Mutations in a nanobody designed against an Anaerolineae DUF952 domain-containing protein

Target sequence: MNIYHIVTAGTWREALEYGTYNADTLKNEGFIHCCTLTQIAGVKEMWFKGISDLLQLEIDPQLLSSDLKYEDSHQTGELFPHIYGPLNLDAVIKVTVCE

Starting nanobody sequence: EVQLVESGGGLVQAGDSLRLSCTASGRTISRHFVAWFRQAPGKEREFVSVIFDTLGYTDYADSVRGRFSISADSAKNTVYLQMNSLKPEDTAVYYCAVYGGGSGGRVVLESSYKHWGQGTQVTVSS

The predicted pose of the binder on its target:
């Protein structure tokens, strides 16, 4: 099952120039926050409401170089996919504009 | 496990065009950064252009921007460098390379690339 991550267009351009994506949360929390397809709408509403410069990354977990863990770190009763390390860009299979 | 073969080099006159090809075996290259570098006699190898085809990303060194164009044909597992308006300063051995920079590294840096072709000579006479 593919997983998803939401970034600003500027952050994504920096990742392309750098060759990997290293979300700020990787340094501060130790992992990159992702979501499943059914979780995207809730994540956008909770964390990205009113932001118009967003991209949605679709990620194939079988192509990840870093460990993937499903965890409930926000007391939602739901497990969310977390990438423990840099996101290798060849694991990103589609990039779409968020509305 | 990735093998890269460059072709299309030759001797041309200033103002001419050439198209270089880099064909890969062992791995699909459309889902990786693939770059062209060049090395002129007596100089260090320098970045020319890079593509990540499936992500729609390209970039160019300032010295070639507007004259060179990088593209890919995923069906042939091949990256092209179209070189127009060639100048004597473009004379070099041209190498293609595939990114392998571990925990990251800028895509314009030679040190970020692990897999290299043998190179193809381009000579531009005045």
């Amino acid at each position: 099952m593919n997983i998803y991550h939401i970034v600003t267009a500027g952050t994504w351009r920096e990742a392309l120039e750098y060759g990997t994506y290293n979300a700020d949360t990787l340094k501060n929390e130790g992992f990159i926050h992702c979501c499943t397809l059914t979780q995207i709408a809730g994540v956008k509403e909770m964390w990205f409401k009113g932001i118009s410069d967003l991209l949605q990354l679709e990620i194939d977990p079988q192509l990840l170089s870093s460990d993937l863990k499903y965890e409930d770190s926000h007391q939602t009763g739901e497990l969310f996919p977390h990438i423990y390390g840099p996101l290798n860009l060849d694991a990103v299979i589609k990039v779409t504009v968020c509305e | 496990e990735v093998q890269l073969v460059e072709s299309g080099g030759g001797l041309v006159q200033a103002g001419d065009s050439l198209r270089l090809s880099c064909t890969a075996s062992g791995r699909t290259i459309s889902r990786h950064f693939v770059a062209w570098f060049r090395q002129a006699p007596g100089k260090e190898r320098e970045f020319v252009s890079v593509i990540f085809d499936t992500l729609g990303y390209t970039d160019y060194a300032d010295s070639v921007r507007g004259r060179f164009s990088i593209s890919a044909d995923s069906a042939k597992n091949t990256v092209y460098l179209q070189m127009n308006s060639l100048k004597p300063e473009d004379t070099a051995v041209y190498y293609c390379a595939v990114y392998g920079g571990g925990s990251g590294g800028r895509v314009v840096l030679e040190s970020s690339y692990k897999h290299w072709g043998q190179g193809t000579q381009v000579t531009v006479s005045s």

The site on the DUF952 protein spanned W12 to G19, together with L89, D90 and V92. Binder residues F33, F52, L55 and Y57 covered a largely hydrophobic patch around target L16 and L89, while CDR3 hydrogen-bonded to the backbone of target E17 and Y18. Numbering is sequential along each chain, and mutations always refer to the binder. All structures and binding outcomes were computed, not measured.

Trial 1 introduced T54V, Y99L and S103G into the starting design, the first incumbent. The predicted outcome was a large decline in binding. Y99 had touched target G19 and hydrogen-bonded to the backbone of target Y18, whereas the other two residues had contributed little contact. The variant could not be placed reliably, leaving the cause unresolved.

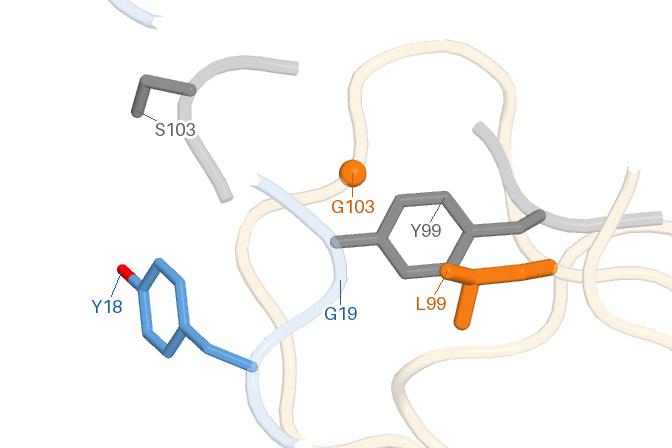
Y99L and S103G beside target Y18 and G19, with old side chains gray, new ones orange and target residues blue. These views use one predicted model apiece and draw its polar contacts as dashes; the text counts only contacts that most of the models share.

In trial 2, the F52Y, S103N and G105Y variant was predicted to bind far less strongly, with no dependable pose. F52 had rested against target L89 and D90, and G105 had paired backbones with target Y18. A buried hydroxyl or a bulky replacement for glycine may have disturbed these contacts.

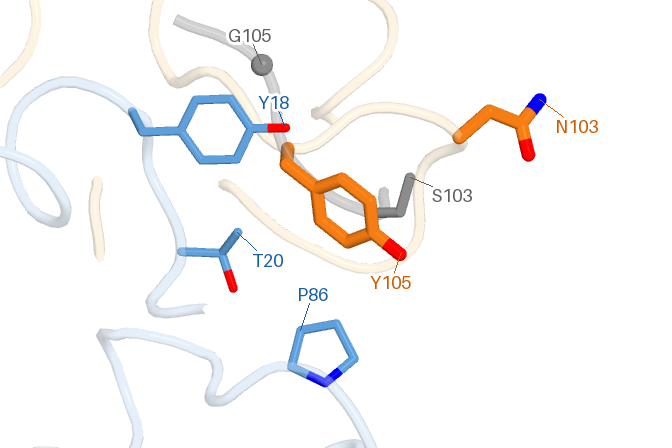
G105Y and S103N with target Y18, T20 and P86.

After L55E, Y57Q and V107A in trial 3, the modelled interface was much less stable and its geometry uncertain. L55 had nestled among target W12, L16 and V92, where a carboxylate would probably be costly to bury. The other mutations also altered residues touching target L16 and E17.

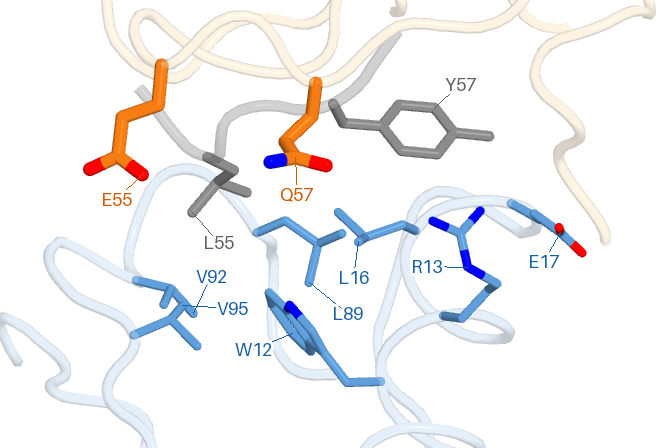
L55E and Y57Q, overlaid on the earlier pose, with target W12, R13, L16, E17, L89, V92 and V95.

The Y57S, S103T and G104S variant of trial 4 showed sharply reduced predicted binding and no settled pose. Serine removed the ring that had covered target L16. S103 and G104 had only grazed the target, although replacing glycine might have restricted the loop.

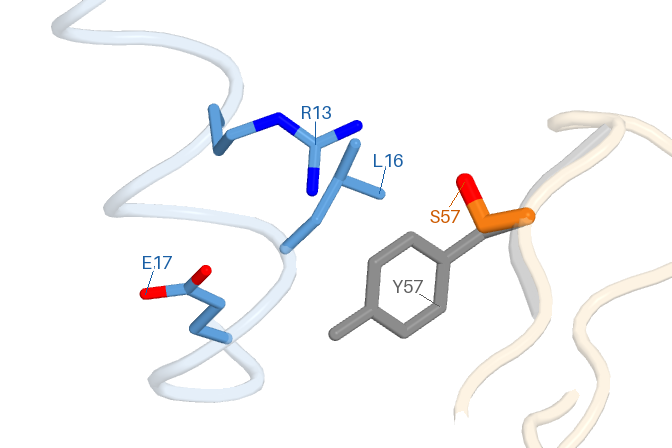
Y57S, overlaid on the earlier pose, with target R13, L16 and E17.

Trial 5 combined F33L, Y57V and V107K, and computed binding fell steeply. Both aromatic residues had contacted target L16, so smaller replacements may have left it poorly covered. V107 had lain against target E17, but no reliable model showed whether lysine could pair with that acid.

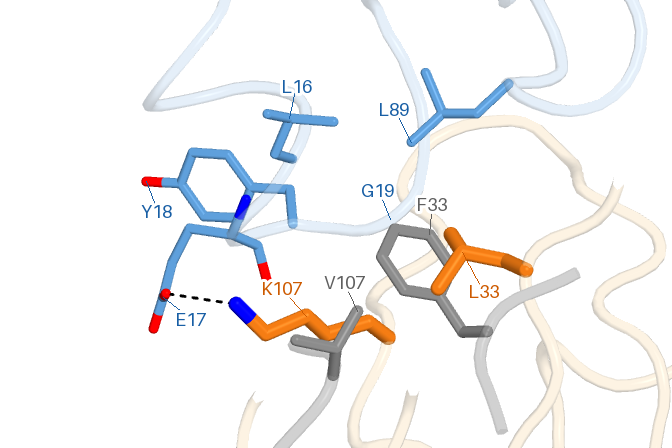
V107K and F33L with target L16, E17, Y18, G19 and L89.

In trial 6, the L55F, Y99S and G102Q variant was expected to bind much more weakly and could not be positioned with confidence. Phenylalanine may have crowded target W12, L16 and V92, while serine was probably too short to reach target Y18 and G19.

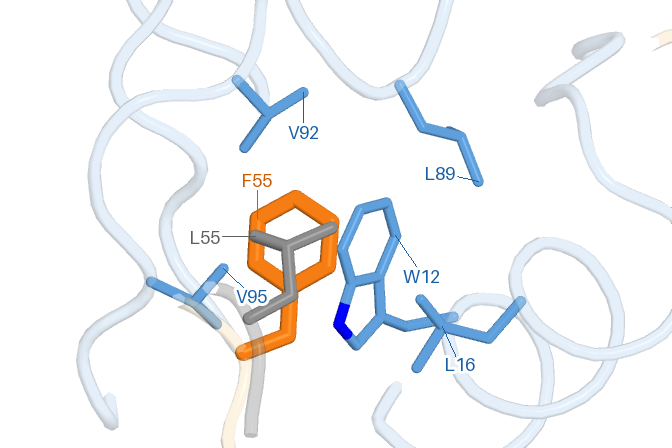
L55F with target W12, L16, L89, V92 and V95.

Following R31G, L55I and Y99D in trial 7, the predicted interface was far less stable, with no clear pose. Glycine removed the side chain that had hydrogen-bonded to the backbone of target D90. Isoleucine changed the branching at the hydrophobic patch, and aspartate added negative charge toward a site bearing acids. Any of these could have mattered.

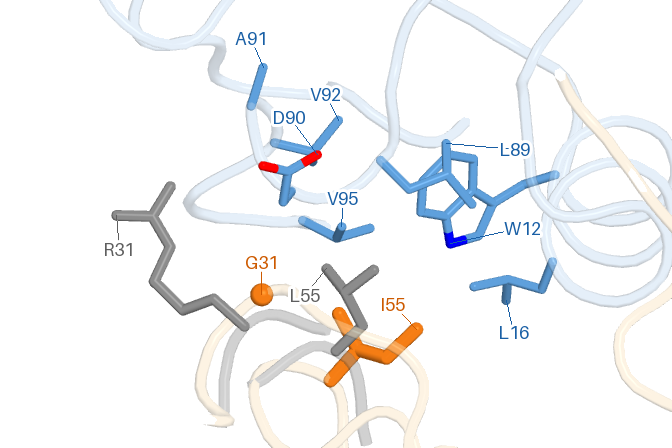
L55I and R31G, overlaid on the earlier pose, with target W12, L16, L89, D90, A91, V92 and V95.

The Y57F, G101R and G104K variant of trial 8 showed improved predicted binding and became the incumbent. F57 kept the contact with target L16 and added target E17. R101 formed a salt bridge with target D90 where glycine had made no lasting contact, and K104 only brushed target Y18. The gain came despite binder D59 approaching the like-charged target E17.

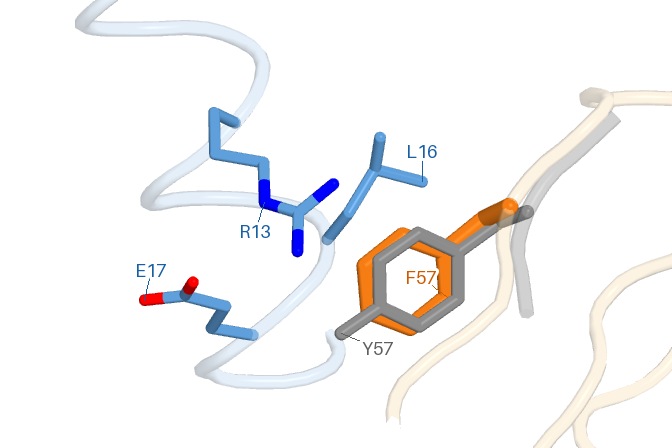
Y57F with target R13, L16 and E17.

Trial 9 applied R31M, T58E and R101I to this incumbent. The result was a large predicted decline and no trustworthy pose. Both arginines that had engaged target D90 were removed and an acid was added, which together may have worsened the charge match.

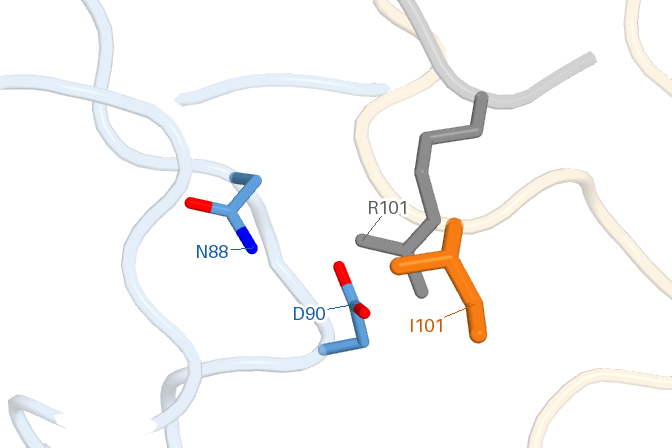
R101I with target N88 and D90.

In trial 10, the R101N variant was predicted to bind about as strongly as the incumbent and was not retained. Asparagine lost the salt bridge to target D90 and made no persistent contact of its own. The bridge therefore seemed dispensable here, and unlikely to explain trial 8 by itself.

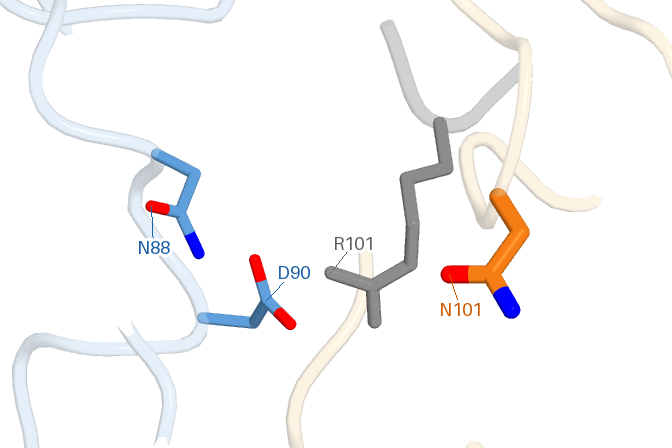
R101N with target N88 and D90.

After T58I in trial 11, the modelled interface was about as stable as before, and the incumbent stood. Neither threonine nor isoleucine held a contact with the target, consistent with a side chain outside the interface.

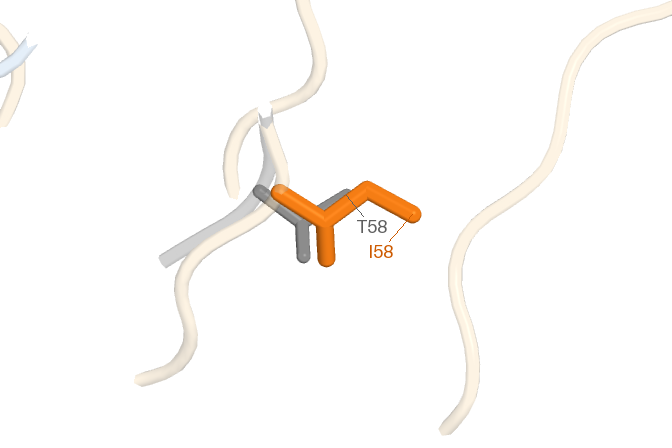
T58I, with no target residue near enough to be drawn.

The Y99R variant of trial 12 showed improved computed binding and became the incumbent. Arginine gave up tyrosine's hydrogen bond and only skimmed target Y18 and G19, so local contacts did not explain the gain. Elsewhere, binder D59 acquired a salt bridge with target R13, suggesting a small shift in how the binder sat.

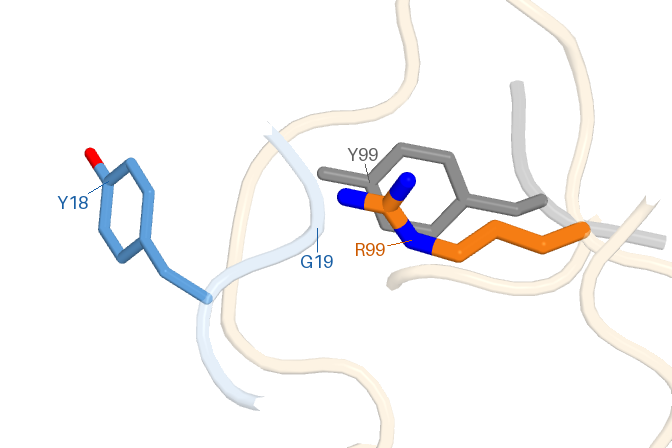
Y99R with target Y18 and G19.

Trial 13 introduced R31T, F52M and L55M. Predicted binding dropped sharply, and no credible pose emerged. Methionine is hydrophobic but flexible, and may not have reproduced the fit of F52 on target L89 or of L55 on target W12, L16 and V92. The effect of R31T could not be separated.

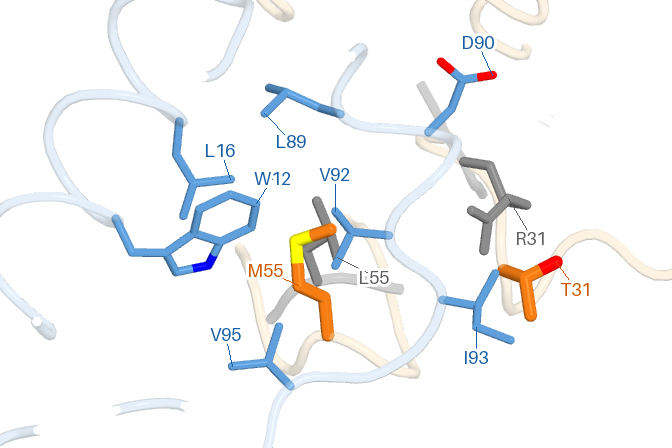
L55M and R31T with target W12, L16, L89, D90, V92, I93 and V95.

In trial 14, the F33L, L55I and V107Y variant was expected to bind far less strongly, and its placement was uncertain. The original residues had fitted against target W12, L16, E17, G19, L89 and V92. Their replacements remained largely nonpolar, suggesting that shape mattered as well as hydrophobicity.

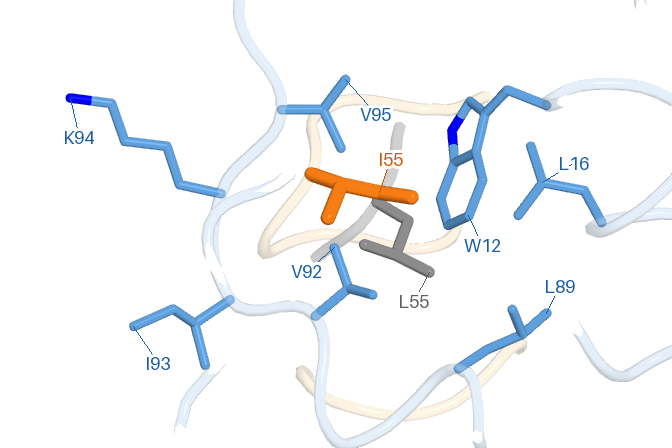
L55I with target W12, L16, L89, V92, I93, K94 and V95.

With F33L, F52M and R101T in trial 15, the computed interface was much less stable. M52 preserved the contacts with target L89 and D90, but L33 lost target L16 and G19 and scarcely reached target L89. T101 lacked arginine's salt bridge to target D90 and hydrogen bond to the backbone of target L63. Binder L55 also left target W12 and L16, and the bridge to target R13 broke, suggesting widespread loosening.

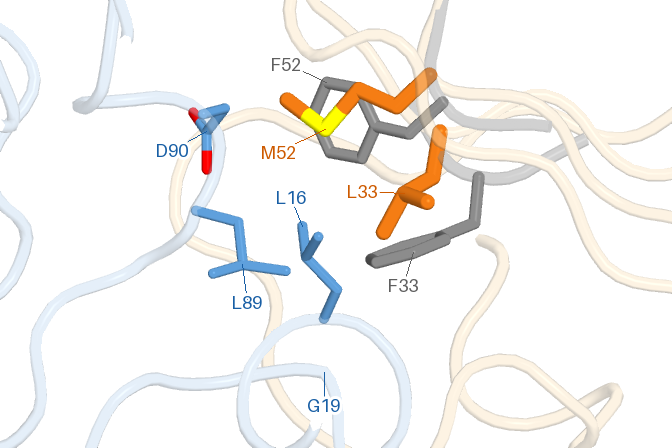
F52M and F33L with target L16, G19, L89 and D90.

The L55H, D59A and R101V variant of trial 16 showed greatly reduced predicted binding and no well-defined pose. Histidine brought polarity to the hydrophobic patch, and the other mutations removed the salt bridges to target R13 and D90. Any relief of repulsion from target E17 apparently did not compensate.

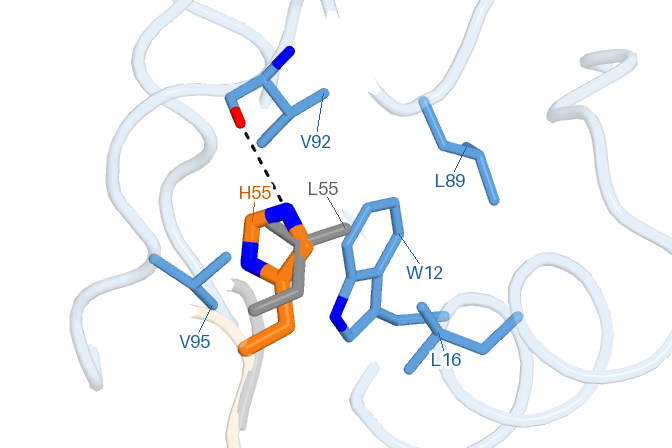
L55H with target W12, L16, L89, V92 and V95.

Trial 17 combined T54S, G102N and L109T. Predicted binding improved, and all three were carried forward. N102 hydrogen-bonded to target S65 where glycine had held no contact, and binder T58 gained a backbone hydrogen bond with target R13. Positions 54 and 109 remained out of regular contact, making G102N a plausible contributor, although it was not tested alone.

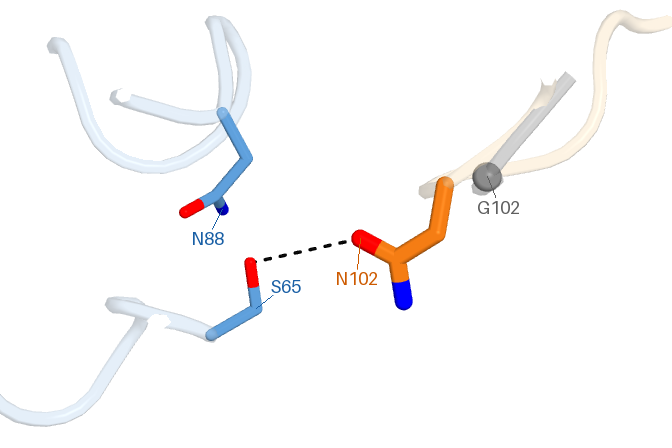
G102N with target S65 and N88.

In trial 18, the F33V variant was predicted to bind far more weakly and was discarded. Phenylalanine had spanned target L16, G19 and L89, whereas valine engaged none of them, and the hydrogen bond between binder T58 and target R13 disappeared. This single mutation suggested that the ring's reach was needed, in keeping with the variants carrying F33L.

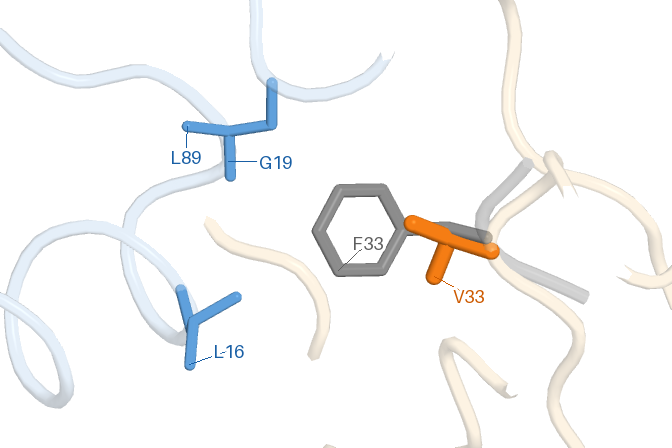
F33V with target L16, G19 and L89.

The best design was that of trial 17, carrying T54S, Y57F, Y99R, G101R, G102N, G104K and L109T. Its interface was modelled with confidence, and its predicted binding was far better than that of the start.

Final sequence: EVQLVESGGGLVQAGDSLRLSCTASGRTISRHFVAWFRQAPGKEREFVSVIFDSLGFTDYADSVRGRFSISADSAKNTVYLQMNSLKPEDTAVYYCAVRGRNSKGRVVTESSYKHWGQGTQVTVSS

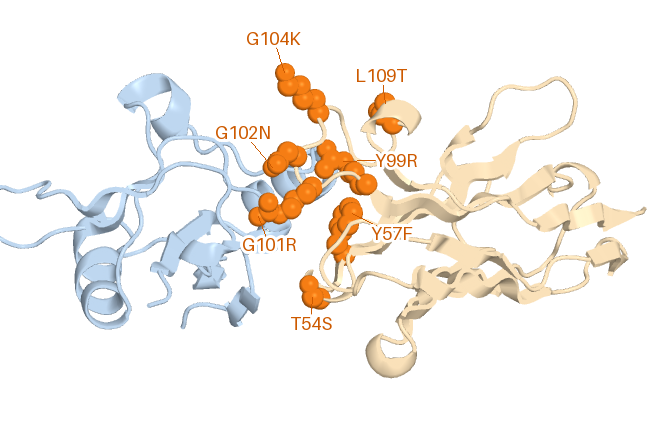
The whole final complex, with the target pale blue, the binder pale orange and side chains that differ from the start as orange spheres.

Overall, the predictions favored a closely fitted hydrophobic core: binder F33 across target L16, G19 and L89, F52 on target L89 and D90, L55 among target W12, L16 and V92, and an aromatic ring at position 57 over target L16. Only F33 was tested in isolation. Around this core, they favored polar side chains, with D59 pairing with target R13, N102 reaching target S65, and R99 hydrogen-bonding to the backbone of target G19 in the final model. R101 paired with target D90, although asparagine had served about equally well in an earlier incumbent. V107 held target E17 through packing and a backbone hydrogen bond.

The clearest change to avoid was shrinking F33. On the weaker evidence of combined mutations, the predictions also disfavored replacing R31, F52, L55 or V107, even with similar residues in the core, removing the ring at position 57, and placing leucine, serine or aspartate at position 99.